# Reshaping a minibinder for a bacterial leucine-binding domain

The target is a bacterial leucine-binding protein domain-containing protein.

Target sequence: MGINPYAYYYETDVPMIQKIRAFNEKHHPDVKHRPNSYLQGWFTGMVFAKCAEICLGNGWDLNGDNLVKALESIKDWDVGGLMPPVTFVNHKVPVGRVYRADAAKKRFVPVSDWIRLK

Starting binder sequence: SNFLADFLFKNEGIEQFLEYDGIDNPKFKKAKKILKKGRNDFDDDDDALKLFIKLIKYLFDDDEEEVIDFFKDLMGEKDEDLLKKFKKALKEIN

The two are predicted to dock like this:
Amino acid sequence: MGINPYAYYYETDVPMIQKIRAFNEKHHPDVKHRPNSYLQGWFTGMVFAKCAEICLGNGWDLNGDNLVKALESIKDWDVGGLMPPVTFVNHKVPVGRVYRADAAKKRFVPVSDWIRLK
Amino acid sequence: SNFLADFLFKNEGIEQFLEYDGIDNPKFKKAKKILKKGRNDFDDDDDALKLFIKLIKYLFDDDEEEVIDFFKDLMGEKDEDLLKKFKKALKEIN
Repeated sequence: MGINPYAYYYETDVPMIQKIRAFNEKHHPDVKHRPNSYLQGWFTGMVFAKCAEICLGNGWDLNGDNLVKALESIKDWDVGGLMPPVTFVNHKVPVGRVYRADAAKKRFVPVSDWIRLK
Repeated sequence: SNFLADFLFKNEGIEQFLEYDGIDNPKFKKAKKILKKGRNDFDDDDDALKLFIKLIKYLFDDDEEEVIDFFKDLMGEKDEDLLKKFKKALKEIN
């Protein structure tokens, strides 16, 4: 049993997972497996793009201080179900969901709702 | 604080994103060396930003149009004025 902050690649009913799978099928059709750290990479890129958008919309230079400032302004950002709507708290997103291994399905299955950490 | 540096590079996500295009691809071997050196040499978040953009530019063979298209896909549909500002900002990151 373990905790994980992102939906898994095989949760094909999640809109953001559908988008990520479509990208992978287009660019890397021979790669069928994606570990959860791959979804972490996608989240990292999505956060950068969102912060850059905020900076540019406010007329701020794209630099480290302004990107952190933009990140701290993110509230209830819809990420297509990759996780619950994102709000950064003390430079982190305090959410997770408990999963167990299911040998019959050969995958991890959720056993809790999303948990917000305080 | 080096929060941005930690956020961009302290996890396995960026490495997993780099690895899936092939084991023996010399381009990704060099990108991994750039990443490994950069993660150990950060002075501040501006250095981390430069490394992140350098890696993205390297992955697209310094093709500015492909880099912009990549970020356009991540940002979603945006007006052309925002994209022009983004293109200018990327040129100013050294």

Every structure and every effect on binding described here comes from computer prediction, and none has been measured.

## The nonpolar face around target F48 and L62

What happens when the starting binder takes the swap M75Y?

Predicted affinity decreases sharply, so the starting design remains the current lead. Binder M75 sits in a loop and rests against target A49 and E53, whereas the tyrosine variant cannot be placed reliably on the target. A flexible methionine may follow this helix surface in a way that a broad, rigid ring cannot.

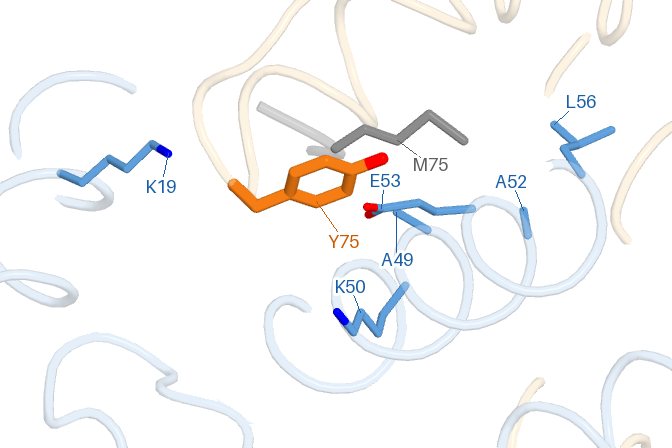
M75Y near target A49 and E53, with the old side chain in gray, the new one in orange and target residues in blue. Here and below, any dashes link polar atoms that lie close in one sampled model; a bond that most other predictions lack is treated as absent in the text.

How does the binder fare with F71L?

Its predicted affinity decreases, and the swap is dropped. In binder helix 5, F71 leans on target F48. Leucine makes no lasting contact with the target, and binder F86 also loses touch with target L62. Leucine is still nonpolar, but it probably lacks the reach to hold this cluster together.

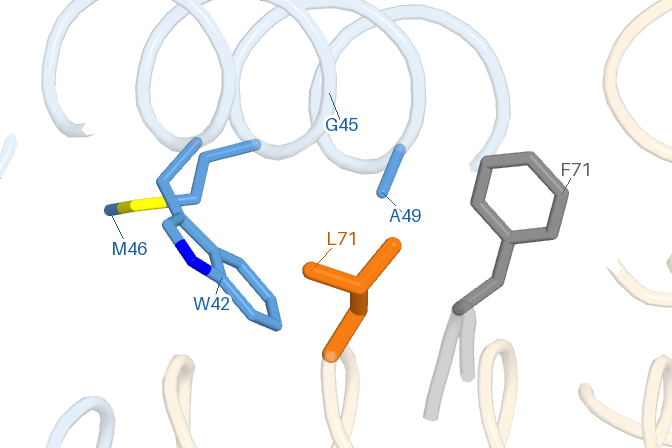
F71L with target W42, G45, M46 and A49.

What does A89L do?

It brings a large decrease in predicted affinity and is not kept. Binder A89, in helix 6, lies against target L62, and with leucine there no dependable complex emerges. An alanine that already touches the target may leave little room for a longer side chain.

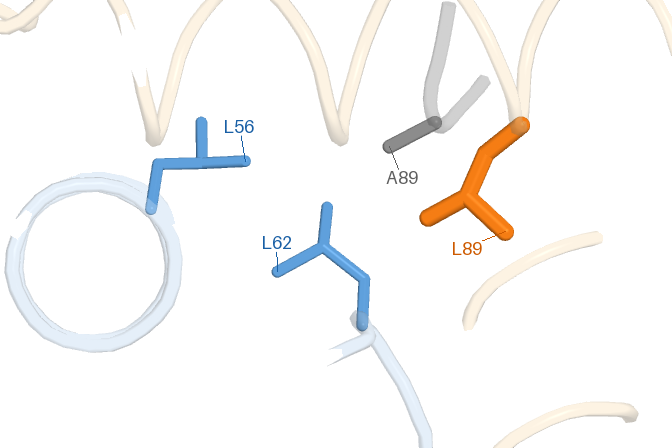
A89L beside target L56 and L62.

And L4Y?

Predicted affinity decreases steeply, leaving the current lead unchanged. Binder L4, in helix 1, meets target L67 in a simple pairing of leucines. The variant's placement is uncertain, but tyrosine's extra bulk and polar hydroxyl could both be awkward in such a spot.

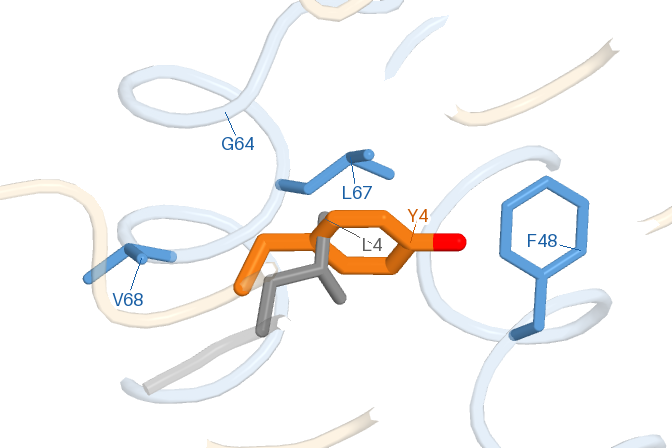
L4Y with target F48, G64, L67 and V68.

What comes of combining D46E/L49F/F86W?

This round ends in a large decrease in predicted affinity, and the set is discarded. In binder helix 4, D46 hydrogen-bonds to the backbone of target G64, while L49 nestles against target F48, N63 and L67. Binder F86, in helix 6, covers target A52, L56 and L62. Each swap enlarges a side chain already in contact, so crowding is plausible, but the variant has no reliable pose and no single swap can be blamed.

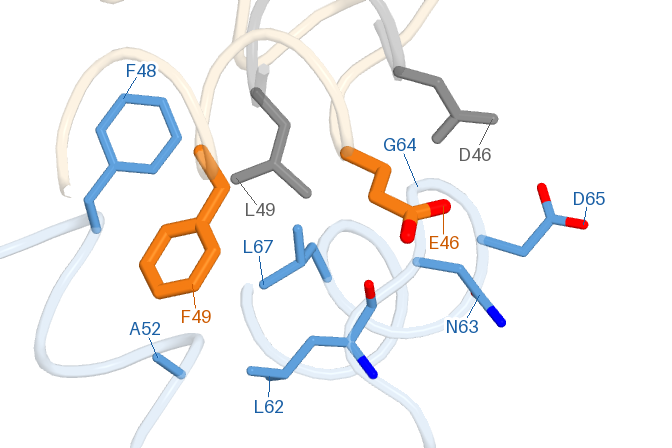
L49F and D46E among target F48, L62, N63, G64 and L67.

How about L4I/F71Y/F86I?

Predicted affinity decreases greatly, and none of these swaps carries forward. The original binder residues meet target L67, F48 and the A52/L56/L62 patch, respectively. The swaps move a branch point, add a hydroxyl and remove a ring, and together they leave no trustworthy complex. Preserving a broadly nonpolar character does not appear to be enough, although the individual effects cannot be separated.

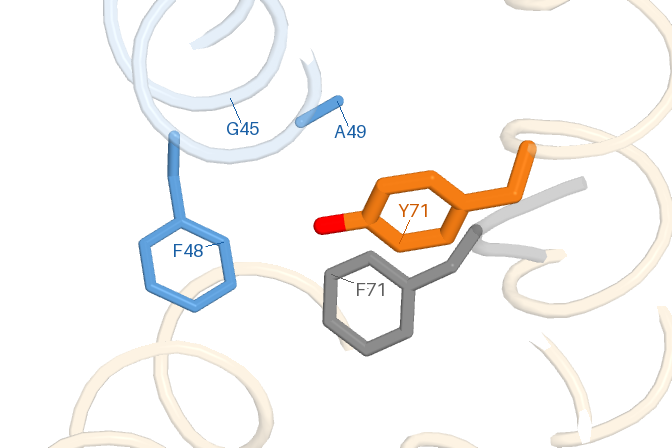
F71Y near target G45, F48 and A49.

Does K85A make a difference?

Yes, predicted affinity decreases by a wide margin, so lysine stays. Binder K85, in helix 6, only grazes target L56, yet the alanine variant finds no dependable position on the target. So faint a contact does not explain the result. The long side chain or its positive charge may matter in some less direct way.

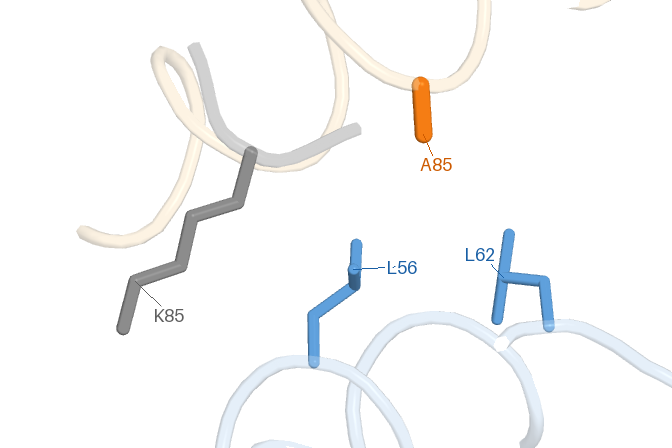
K85A with target L56 and L62.

What is the effect of F3V/L49K/A89M?

A large decrease in predicted affinity rules out this set. Binder F3, in helix 1, spans target V68, L71 and H91, a reach that valine is unlikely to match. L49K brings a charge to the nonpolar surface of target F48 and L67, and A89M adds bulk beside target L62, as A89L does. Any of these could contribute, and the variant's pose is too uncertain to tell.

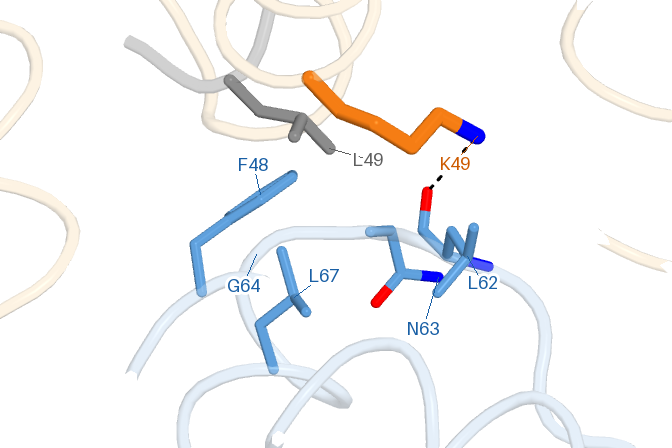
L49K among target F48, L62, N63, G64 and L67.

Where does L4E/D46E/M75Q leave the design?

Predicted affinity decreases heavily, and the starting design is still the current lead. The swaps put a charge where the binder meets target L67, lengthen the acid that bonds to target G64, and place an amide over target A49 and E53. No convincing complex results. Burying polar groups without partners is generally costly, which may be part of the reason, but the blame cannot be divided.

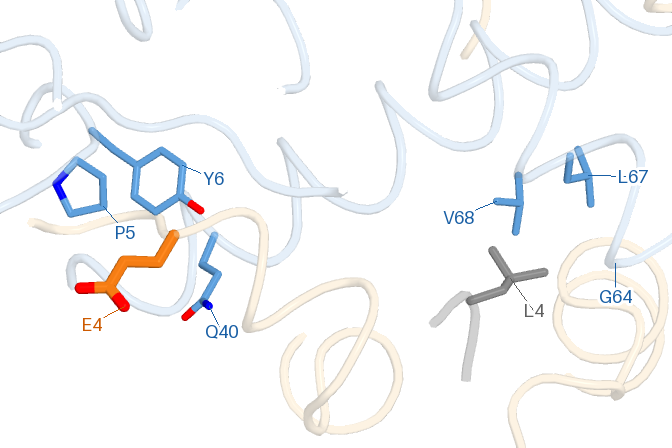
L4E with target Q40, G64, L67 and V68.

What follows from F52T?

The swap is set aside after a large decrease in predicted affinity. Binder F52, in helix 4, rests on target F48, and threonine still touches that ring, but the binder shifts. Binder E66 gains contacts with target F23, H27 and H28, while binder F17, D21 and F86 lose their packing against target W42, H28 and L62, respectively. The large ring may act as a spacer that positions the rest of the interface.

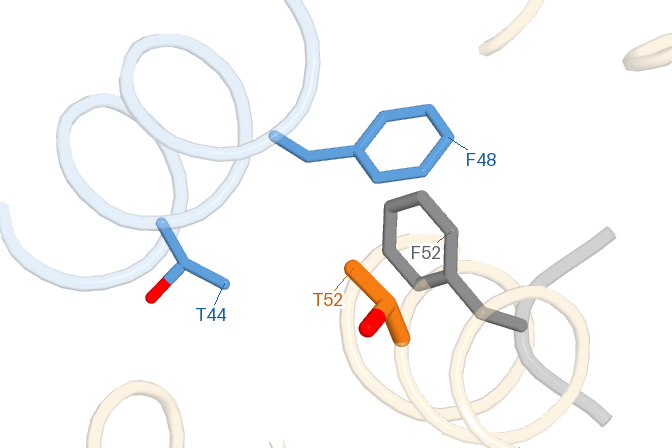
F52T beside target T44 and F48.

## Binder helix 2 and the rim near target E53

How does Q16L turn out?

Predicted affinity decreases strongly, so glutamine is retained. Binder Q16, in helix 2, lies against target S37, and the leucine variant has no reliable placement. An amide can hydrogen-bond with a serine hydroxyl or with water, so it probably suits this polar neighbour better than a hydrocarbon does.

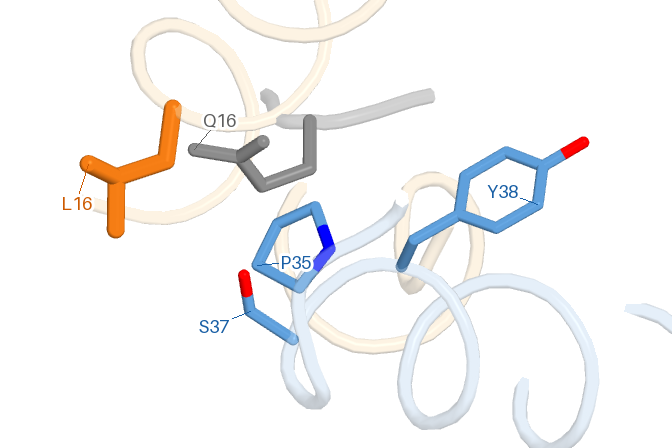
Q16L near target P35, S37 and Y38.

What does the binder make of D21Q/K78N/K85R?

Predicted affinity increases, and this variant becomes the current lead with all three swaps. In binder helix 2, D21 touches and hydrogen-bonds to target H28. Q21 bonds to H28 through its backbone and also reaches target Y38, packing against it and forming a hydrogen bond. In helix 6, binder R85 donates a hydrogen bond to the backbone of target L56, which the lysine only brushes.

Meanwhile, the loop swap K78N gives up a salt bridge with target E53 and leaves no stable contact in its place. The longer reach of glutamine and arginine may outweigh that loss, though no swap is isolated here.

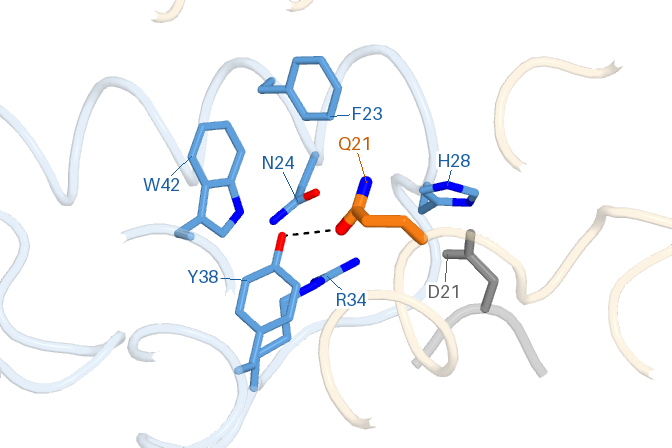
D21Q with target H28, R34, Y38 and W42.

What happens on adding G76S?

Predicted affinity increases, and the swap joins the current lead. Binder G76, a loop residue, has no consistent contact with the target. Serine hydrogen-bonds to target E53 through both its side chain and its backbone, and the backbone of binder E77 gains a bond to E53 as well. The hydroxyl and backbone NH groups are natural partners for a carboxylate, and replacing glycine may also steady the loop.

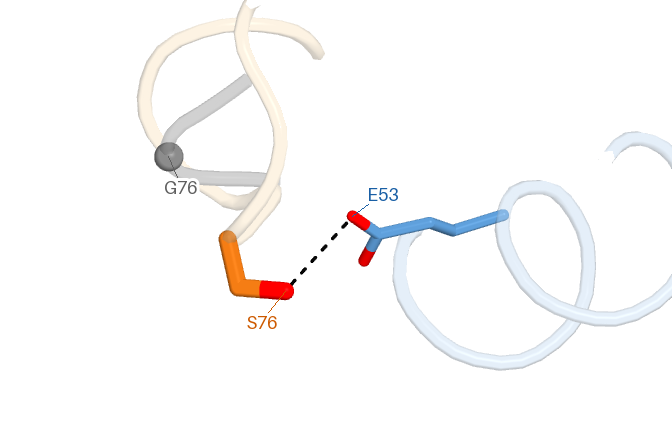
G76S beside target E53.

## The start of binder helix 4

How does D45F/E77D/E80P compare with the current lead?

Its predicted affinity decreases substantially, and it is not adopted. Binder D45 only skims target G64 and V68, whereas F45 settles on target A52 and L62, with the binder in a different pose. Binder D77 loses the packing and backbone bond that E77 has with target E53. Position 80 of the binder stays clear of the target either way, though proline could disturb helix 6. This round alone cannot say which swap matters most.

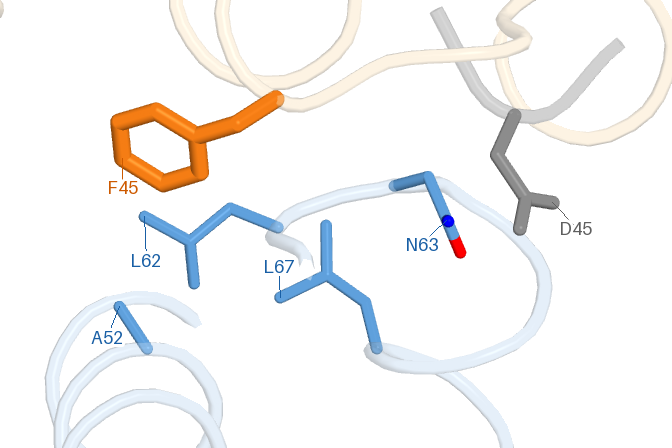
D45F with target A52, L62, N63 and L67.

And D45F/E77D/D81K?

A large decrease in predicted affinity leaves the current lead in place. Binder F45 now lies on target F48, L62 and L67, D77 scarcely reaches target E53, and binder position 81, in helix 6, makes no lasting contact before or after. The binder slides, gaining contacts that include a salt bridge from its D69 to target K26. However, binder Q16, F17 and Y20 come away from target Y38, W42 and V31, respectively, which may cost more than the new contacts repay.

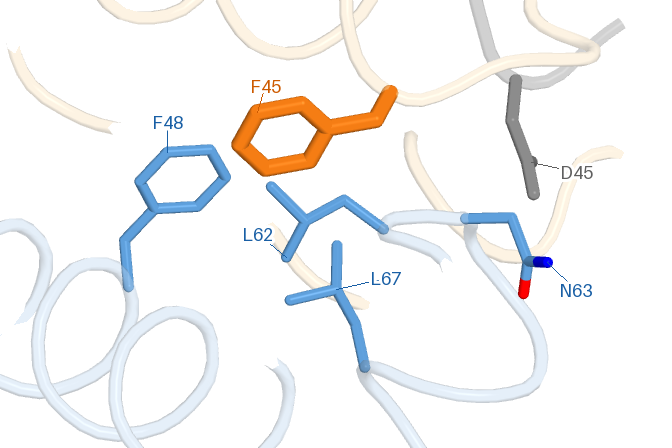
D45F among target F48, L62, N63 and L67.

What does D45F do by itself?

Predicted affinity decreases sharply, so aspartate stays. Binder F45 packs against target F48, A52 and L62 and forms a backbone-to-backbone hydrogen bond with L62. The pose shifts, bringing binder E66 to target F23 and H28 and breaking the same helix 2 contacts as in the previous round.

This swap alone is therefore enough for a large predicted loss. The ring seems to compete for a patch that binder L49 and F86 already serve, pulling the binder out of register despite attractive local contacts.

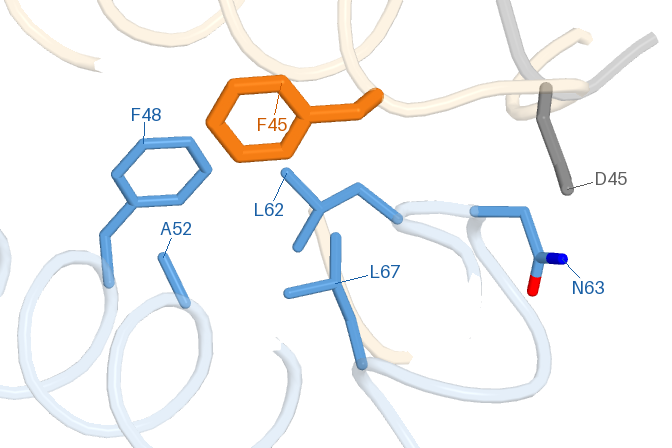
D45F with target F48, A52, L62, N63 and L67.

## The surface around target Y38

What is the result of F17I/Y20L/I23R?

Predicted affinity decreases greatly, and the set is left behind. In binder helix 2, F17 meets target Y38 and W42, while Y20 spreads across target V31, R34, P35 and Y38. Their replacements cover less, with I17 touching target G41 and L20 touching target S37 and Y38. In the adjoining binder loop, R23 loses the faint contact that I23 has with target H28 and V31.

Binder Q21 also loses its hold on target H28 and Y38, although binder L82 gains contact with target E53. Removing the rings is a likely cause, but these swaps are only tested together.

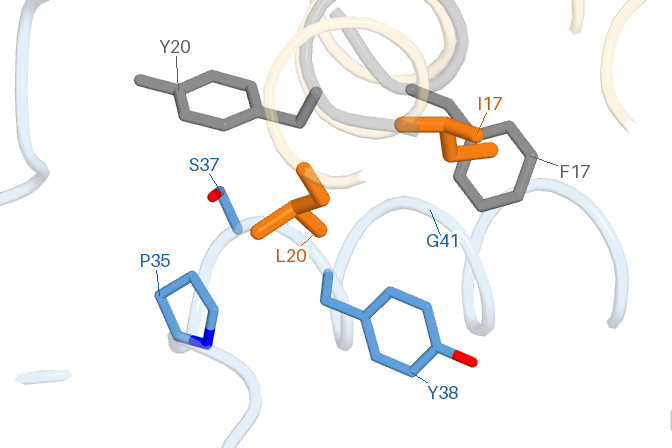
Y20L and F17I near target P35, S37, Y38 and G41.

## What the target asks of a binder

The best design overall carries D21Q/G76S/K78N/K85R. Its predicted affinity increases greatly over the start, and its interface is modelled with confidence.

Final binder sequence: SNFLADFLFKNEGIEQFLEYQGIDNPKFKKAKKILKKGRNDFDDDDDALKLFIKLIKYLFDDDEEEVIDFFKDLMSENDEDLLKRFKKALKEIN

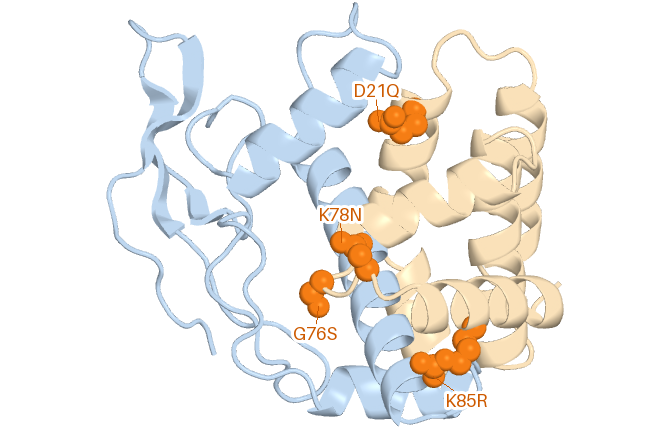
The whole final complex, with the target in pale blue, the binder in pale orange and side chains that differ from the start as orange spheres.

The predictions favor a closely fitted nonpolar centre. Binder L49, I53 and the rings of F52, F71 and F86 surround target F48. Binder L4 meets target L67, flexible M75 lies over target A49, and small A89 sits against target L62. Single swaps support the original residues at binder positions 4, 52, 71, 75 and 89. Binder F17 and Y20 supply rings around target Y38 and W42, and F3 reaches target V68, L71 and H91, though these are only tested in combinations.

At the edges, the predictions favor polar side chains that reach a partner. Binder Q16 bonds to target S37, Q21 to target Y38, and D46 and R85 to the backbones of target G64 and L56. The clearest single gain is serine at binder position 76, which helps its loop hold target E53.

The predictions argue against shrinking the central rings, adding bulk at binder positions 4, 75 or 89, making position 16 nonpolar, cutting position 85 back to alanine, or placing phenylalanine at position 45. They give little reward for new contacts that come at the price of displacing binder helix 2 from target Y38 and W42.